# Antibody Fv design against the AbiEii toxin

The target is the archaeal nucleotidyl transferase AbiEii toxin (Type IV TA system), or possibly one domain of it: MEREELLAEKVRAVLTRNRARDVYDLWFLLKKGTKFDFDLVNEKLKYYTRVFEKEVFMERIKRTGEYWESELKPLVIGRLPRFELVYNDVKAVLKDLI

The starting Fv, numbered sequentially along each chain: VH: EVQLLESGGGLEQPGGSLRLSCVVSGFNIRRAYINWVRQAPGKGLEWVAIIFGSRPTTYHADSVKGRFTISRDDSKNTLFLQMNNLRAEDTAVYYCTTYVSGRSSNGVHFWGQGTLVTVSS VL: DIVMTQSPLSLPVSPGEPASISCRSTQSLELLDFDFLDWYLQKPGQSPQLLIYLASRRASGVPDRFSGSGSGTYFTLKISRVEAEDFGVYYCVQSRQFTRTFGQGTKLEIK

This is the structural model for those sequences.
């Protein structure tokens, strides 16, 4: 599976089910150099008759902060990054998108 | 500074054709959702078409499908609307806009000044 | 298509008075825990400008006398105290789908 397609699927998952694990997986893919592909993301959202909207997406991510540690500490091997770091890393990737 | 400048409107006969242009400055249209929206004289707003992505992806309102085609030239940062088989009900001011829900610092709902298309015999 | 219906279509008001405009949709605009309803103002001779997005959030630079509320299929725009610059046509628009549809408009005019 192409890494860019997996990242696009995680974007859709964040939007549709709002789980901290999906945000962590998204962030991990980005840190490993996976590109945010605008076309692939929008292909994943066609079923919902939506287009990717940065502000809506970042708000969905922000909501996972309150349960970040409780959901992820038992699942993550090694050090869990602080939510604020993850949020800001994702925001920076999208800075030039309209 | 963001600007959207429409041109190409005018008077045409039913069955005729026009090509509208929208020159965009201040952001890259390839990384945005760009729309045509029209407003018949004395009437409300009607969405016409959207274009986005690198392929690109386009959608058109049912009222214009098969007659109008949205397109763009990424190298000139310019949006187009090719309007064929014009009808009297296509008479309107046509706006290009970055209409998306929500707000963002770079892509907040910008609208051009509009260009008038009149279709009459 | 999601049909948007505004009421009233004309609203005469004196400056300094409150105003209230309603908007109803044929389908719920709720998705992803947001209500995808925006409000625009079109002043005479001008292009539309965004006032409210996601039902209740004011766009940048919009005075706090404007407020939006509602959810699901029924939404309200309120102006606590109408100013001279507020006259024009107000539109609600659903943004739940990229094939957006607009209400008919409400003309706010001097009584």
């Amino acid at each position: 599976m192409e890494r860019e397609e997996l990242l696009a699927e995680k974007v859709r998952a964040v939007l549709t089910r709002n789980r901290a694990r999906d945000v962590y997986d998204l962030w991990f893919l980005l840190k490993k150099g996976t590109k945010f592909d605008f076309d692939l993301v929008n292909e994943k959202l066609k079923y919902y008759t939506r287009v990717f909207e940065k502000e809506v997406f970042m708000e969905r991510i922000k909501r996972t902060g309150e349960y970040w540690e409780s959901e992820l500490k038992p699942l993550v091997i090694g050090r869990l990054p602080r939510f604020e770091l993850v949020y800001n890393d994702v925001k920076a990737v999208l800075k030039d998108l309209i | 500074e963001v600007q959207l400048l429409e041109s190409g409107g005018g008077l045409e006969q039913p069955g005729g054709s026009l090509r509208l242009s929208c020159v965009v400055s201040g952001f890259n249209i390839r990384r945005a959702y760009i729309n045509w929206v029209r407003q018949a004289p004395g009437k409300g707003l009607e969405w016409v078409a959207i274009i986005f992505g690198s392929r690109p992806t386009t959608y058109h309102a049912d009222s214009v499908k098969g007659r109008f085609t949205i397109s763009r030239d990424d190298s000139k940062n310019t949006l187009f609307l090719q309007m064929n088989n014009l009808r009297a009900e296509d008479t309107a001011v046509y706006y290009c806009t970055t209409y998306v829900s929500g707000r963002s610092s770079n892509g907040v709902h910008f609208w051009g000044q509009g260009t008038l298309v009149t279709v009459s015999s | 298509d999601i049909v948007m219906t505004q009421s009233p279509l004309s609203l005469p008001v004196s400056p300094g008075e409150p105003a209230s405009i309603s908007c109803r949709s044929t389908q719920s605009l709720e998705l992803l825990d947001f209500d995808f309803l925006d409000w625009y103002l079109q002043k005479p001779g001008q292009s539309p400008q965004l006032l409210i997005y996601l039902a209740s959030r004011r766009a940048s630079g919009v005075p706090d006398r404007f407020s939006g509320s509602g959810s699901g299929t029924y939404f309200t725009l309120k102006i606590s105290r109408v100013e001279a610059e507020d006259f024009g046509v107000y539109y609600c628009v659903q943004s739940r789908q990229f094939t957006r549809t607009f209400g008919q408009g409400t003309k706010l005019e001097i009584k």

All structures and binding outcomes here are computed predictions, not measurements.

## The heavy-chain loops

The first mutant is heavy-chain N106K, in CDR-H3, where Asn106 has no stable target contact. The mutation is predicted to be neutral, and the starting design remains the baseline. Lysine finds no partner either, which probably explains the tie.

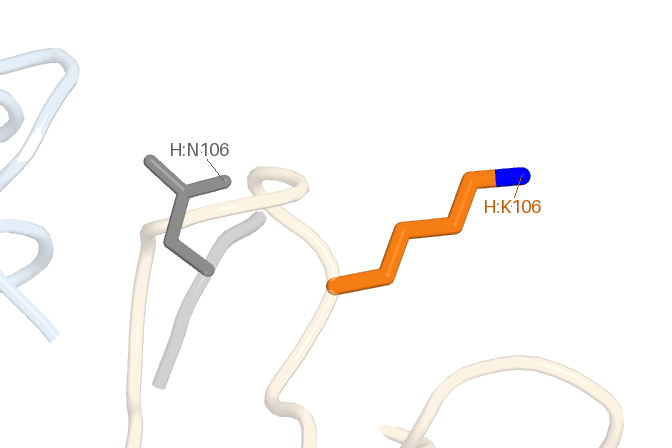
Heavy-chain N106K, with no target residue near enough to draw and the old binder overlaid on the new pose; close-ups show old side chains in gray, new ones in orange and target residues in blue. In every panel, a dashed line is a polar contact in that particular model; the description keeps to bonds found in a majority of the models.

Heavy-chain R55N + N106I changes the same position along with CDR-H2 Arg55, which forms a salt bridge with target Glu43. This mutant ranks lower and cannot be placed reliably on the target. Losing the charge pair is a plausible cause, though the isoleucine may contribute.

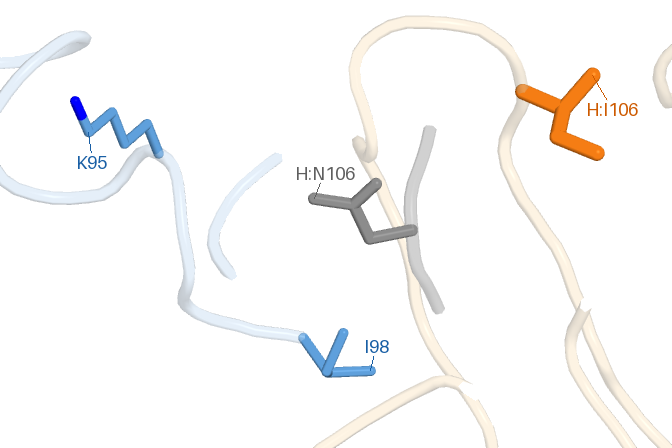
Heavy-chain N106I overlaid on the baseline pose, with target Lys95 and Ile98.

In heavy-chain Y33F + S101R, Ser101 only grazes target Glu53 and Val56. CDR-H1 Tyr33 packs against target Phe38, Val51 and Phe52, and hydrogen-bonds to Asn42 and the Phe52 backbone. The pair is predicted to be strongly deleterious, and its pose is uncertain. Phenylalanine lacks the hydrogen-bonding hydroxyl and arginine may crowd the interface, so either could be responsible.

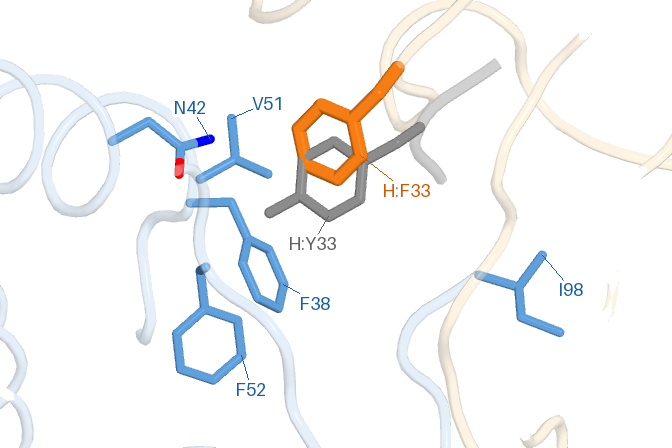
Heavy-chain Y33F with target Phe38, Asn42, Val51, Phe52 and Ile98.

Heavy-chain R55P alone replaces the partner of target Glu43. It is expected to hurt badly, and no dependable pose emerges. Like asparagine, proline cannot form the salt bridge, and its rigid backbone may also distort CDR-H2.

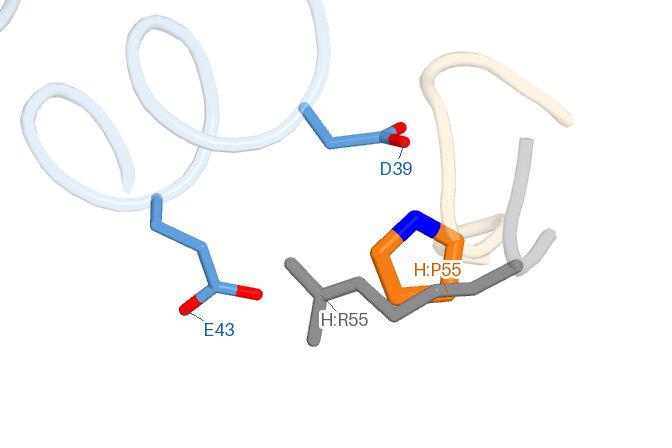
Heavy-chain R55P overlaid on the baseline pose, with target Asp39 and Glu43.

## CDR-L1, the CDR-L2 region and CDR-H3

Light-chain F36W enlarges a CDR-L1 ring that rests on target Arg50 and Val56. The mutant is a much better predicted binder and becomes the baseline. Trp36 keeps both contacts and reaches target Glu53, while light-chain Arg96 gains a backbone hydrogen bond to target Thr49. The broader indole probably covers this surface more fully, outweighing some packing lost by light-chain Leu32 and Phe34.

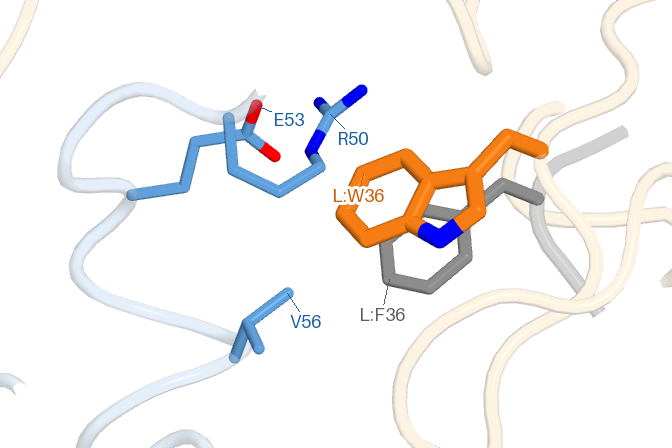
Light-chain F36W with target Arg50, Glu53 and Val56.

Heavy-chain R103F + light-chain L54W replaces an arginine lying against target Ile98 and a leucine that just brushes target Val56. The result ranks far lower. Phe103 keeps the Ile98 packing and adds a backbone hydrogen bond, and Trp54 meets target Glu55, Val56 and Glu59. However, light-chain Arg57 loses a salt bridge to target Glu55, and the Arg96 bond to Thr49 goes. The added bulk may displace more useful polar contacts.

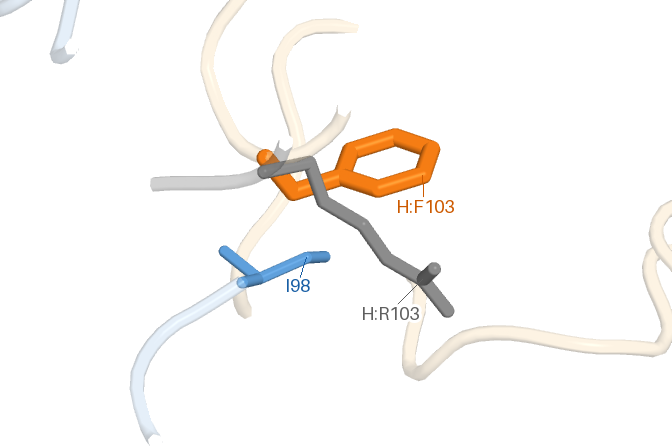
Heavy-chain R103F with target Ile98.

Light-chain Y53W alters a framework tyrosine that both packs against and hydrogen-bonds to target Glu55. The mutant is predicted to bind more weakly. Trp53 touches target Glu55 and Val56 without the hydrogen bond, and salt bridges from light-chain Asp33 to target Arg63 and light-chain Arg57 to target Glu55 disappear. The larger ring seems to disturb this charged network.

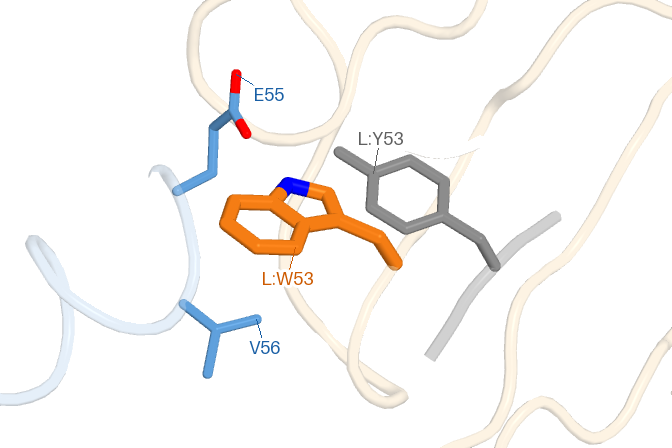
Light-chain Y53W with target Glu55 and Val56.

Heavy-chain Y99D + S105R changes Tyr99, which leans on target Glu53, and Ser105, which skims target Glu55. The ranking is essentially unchanged, so the baseline stays. Neither new residue holds a contact, suggesting that the Tyr99 packing is dispensable.

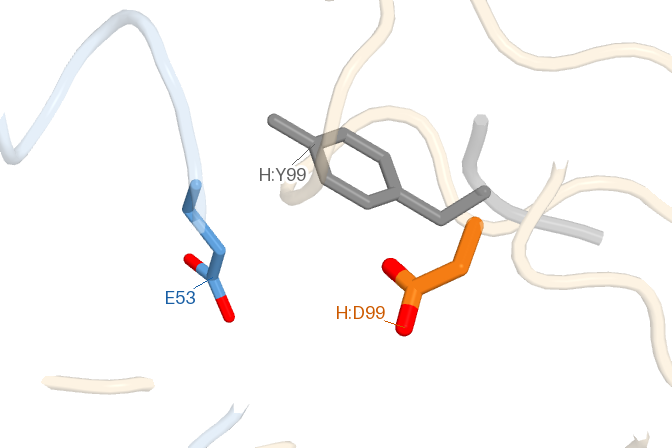
Heavy-chain Y99D with target Glu53.

Heavy-chain S105F + light-chain L32F pairs that serine with a leucine that contacts target Thr16 and Tyr48 and hydrogen-bonds through its backbone to target Arg60. The combination is predicted to be beneficial and is carried forward. Phe32 retains those contacts and adds target Leu15, while light-chain Leu31 and Gln97 pick up target Tyr48 and Thr49. Phe105 has no persistent contact at this stage. Fuller hydrophobic packing around Phe32 is the likelier explanation, but neither mutation is tested alone.

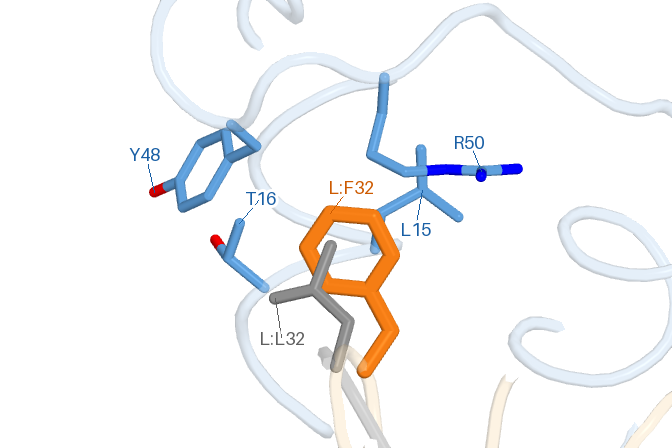
Light-chain L32F with target Leu15, Thr16, Tyr48 and Arg50.

## CDR-H2 and the surrounding loops

Heavy-chain G53M + light-chain F32V adds a side chain to a glycine lying just within reach of target Phe38 and Asp39, and shrinks the ring against target Leu15, Thr16 and Tyr48. The mutant is a far poorer predicted binder. Met53 packs on target Phe38, but the heavy-chain Arg55 salt bridge breaks, and Val32 misses target Leu15 and Tyr48. Crowding in CDR-H2 and underfilling in CDR-L1 are both plausible.

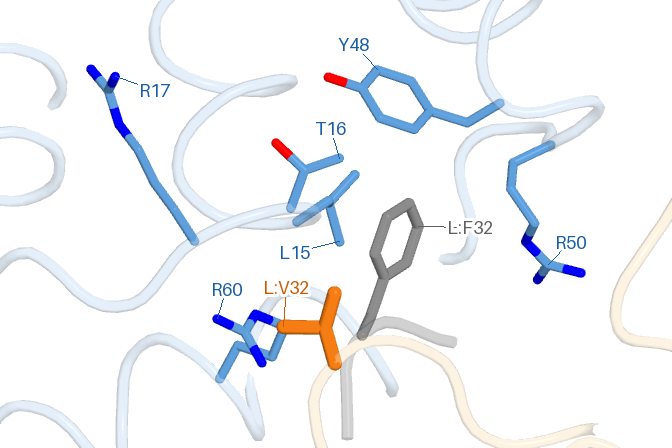
Light-chain F32V with target Leu15, Thr16, Arg17, Tyr48, Arg50 and Arg60.

In heavy-chain F27D + G102R, CDR-H1 Phe27 sits against target Ile98, whereas CDR-H3 Gly102 has no lasting contact. This mutant ranks higher and is the new baseline. Asp27 makes no stable contact, but Arg102 packs on target Phe38 and Ile98, and heavy-chain Arg103 also meets Ile98. Heavy-chain Tyr33 gives up its Phe38 packing and Asn42 hydrogen bond. CDR-H3 appears to take over this hydrophobic patch, perhaps through arginine's long aliphatic stem, though the two mutations' shares are unknown.

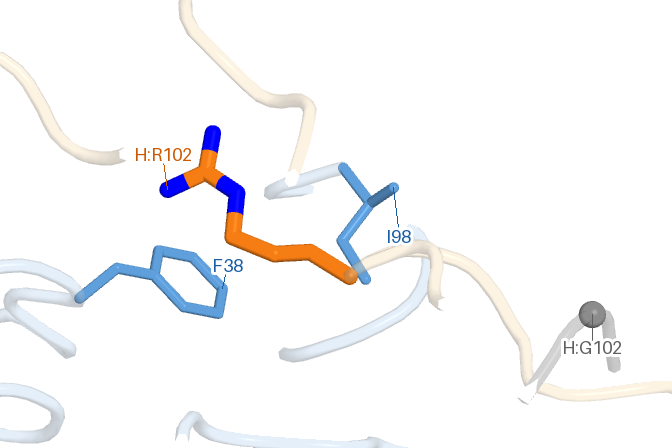
Heavy-chain G102R with target Phe38 and Ile98, the old binder overlaid on the new pose.

Heavy-chain G53K + light-chain F34W alters the glycine beside target Asp39 and a ring spanning target Val56, Glu59, Arg60 and Arg63. Together they are expected to hurt greatly. Trp34 loses Val56, and Lys53 pairs with target Glu55 but lies near the like-charged target Lys54. Hydrogen bonds from heavy-chain Ser54 to target Asp39 and heavy-chain Tyr33 to the target Phe52 backbone vanish. As with methionine, a side chain at position 53 may push CDR-H2 out of place.

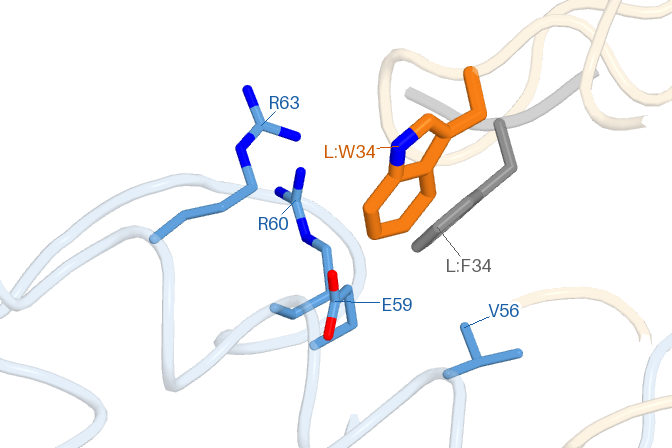
Light-chain F34W with target Val56, Glu59, Arg60 and Arg63.

## Aromatic contacts from both chains

Heavy-chain F52Y + light-chain F98I changes one ring against target Asn42 and Val51, and another, in CDR-L3, that covers target Thr49, Arg50 and Val51 and shares a backbone hydrogen bond with Thr49. The predicted effect is neutral, and neither mutation is kept. Both replacements preserve those contacts, so these sites seem to accept conservative changes.

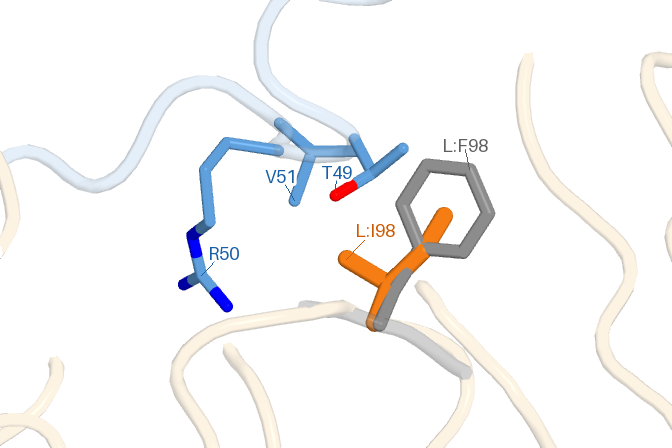
Light-chain F98I with target Thr49, Arg50 and Val51.

Light-chain F34T + W36M removes the two CDR-L1 rings that together cover target Arg50, Glu53, Val56, Glu59, Arg60 and Arg63. Predicted binding is much weaker. Thr34 scarcely reaches Val56, Met36 loses Glu53, and the light-chain Arg96 backbone bond to target Arg50 breaks. The smaller side chains probably leave too much of this surface uncovered.

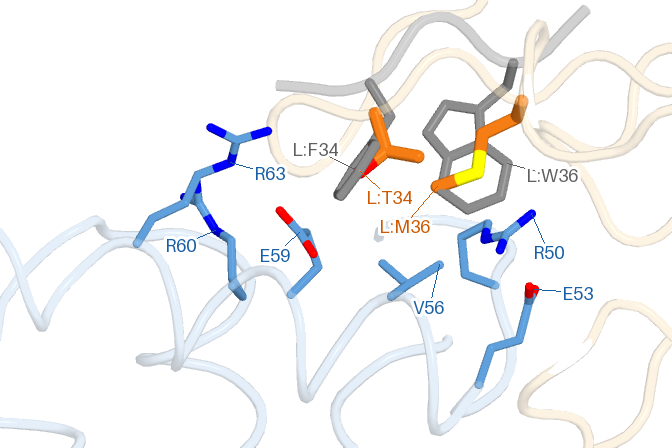
Light-chain F34T + W36M with target Arg50, Glu53, Val56, Glu59, Arg60 and Arg63.

Heavy-chain F52E + light-chain W36E puts acids in place of the rings on target Asn42 and Val51 and on target Arg50, Glu53 and Val56. The mutant ranks far lower, with no trustworthy pose. Burying charge against the valines is probably costly, and target Glu53 may repel the new light-chain glutamate.

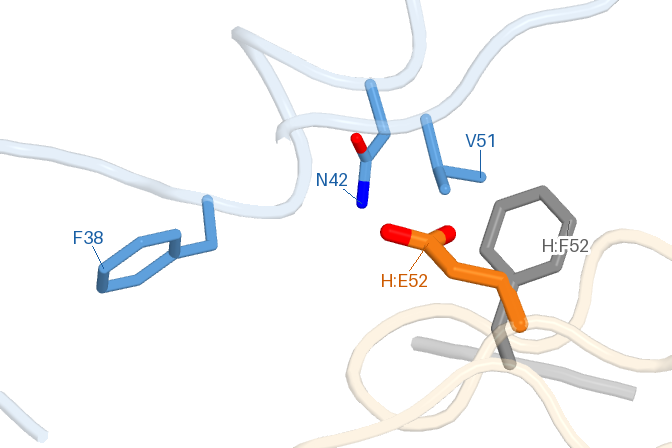
Heavy-chain F52E overlaid on the baseline pose, with target Phe38, Asn42 and Val51.

## What the predictions favor

The best design carries heavy-chain F27D + G102R + S105F and light-chain L32F + F36W. It ranks far above the start, and its interface is confidently predicted.

Its sequence: VH: EVQLLESGGGLEQPGGSLRLSCVVSGDNIRRAYINWVRQAPGKGLEWVAIIFGSRPTTYHADSVKGRFTISRDDSKNTLFLQMNNLRAEDTAVYYCTTYVSRRSFNGVHFWGQGTLVTVSS VL: DIVMTQSPLSLPVSPGEPASISCRSTQSLELFDFDWLDWYLQKPGQSPQLLIYLASRRASGVPDRFSGSGSGTYFTLKISRVEAEDFGVYYCVQSRQFTRTFGQGTKLEIK

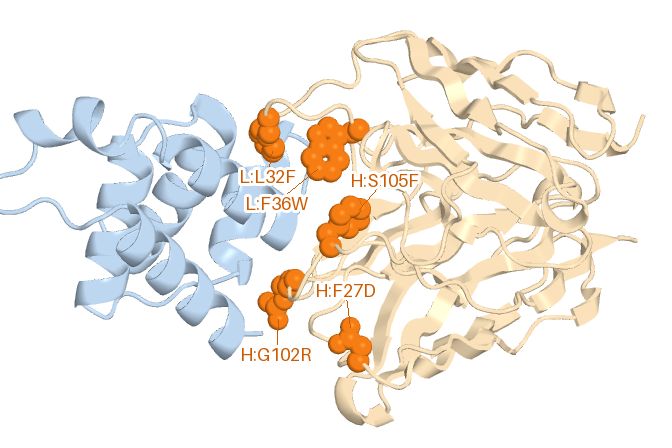
The whole final complex, with the target in pale blue, the binder in pale orange and side chains that differ from the start as orange spheres.

The predictions favor an aromatic CDR-L1. Light-chain Trp36, the only gain traced to a single mutation, covers target Arg50, Glu53 and Val56. Light-chain Phe32 meets target Leu15, Thr16 and Tyr48, and light-chain Phe34 spans target Val56, Glu59, Arg60 and Arg63. Alongside, CDR-L3 backbone hydrogen bonds hold target Thr49 and Arg50, with phenylalanine or isoleucine apparently suitable at light-chain position 98.

In the heavy chain, Tyr33 and an aromatic at position 52 flank target Val51. Long side chains at Arg102 and Arg103 cover the target's Phe38 and Ile98 patch, and Phe105 ends up against target Glu55.

The polar partners worth keeping are heavy-chain Ser54 and Arg55 for target Asp39 and Glu43, light-chain Asp33 for target Arg60 and Arg63, and light-chain Arg57 for target Glu55 and Glu59.

The predictions disfavor proline at heavy-chain position 55 and tryptophan at light-chain position 53. Paired mutations also suggest avoiding long side chains at heavy-chain Gly53, and small or acidic replacements for the interface rings in CDR-L1 and CDR-H2. Added bulk seems to pay only where it extends packing and leaves the surrounding salt bridges intact.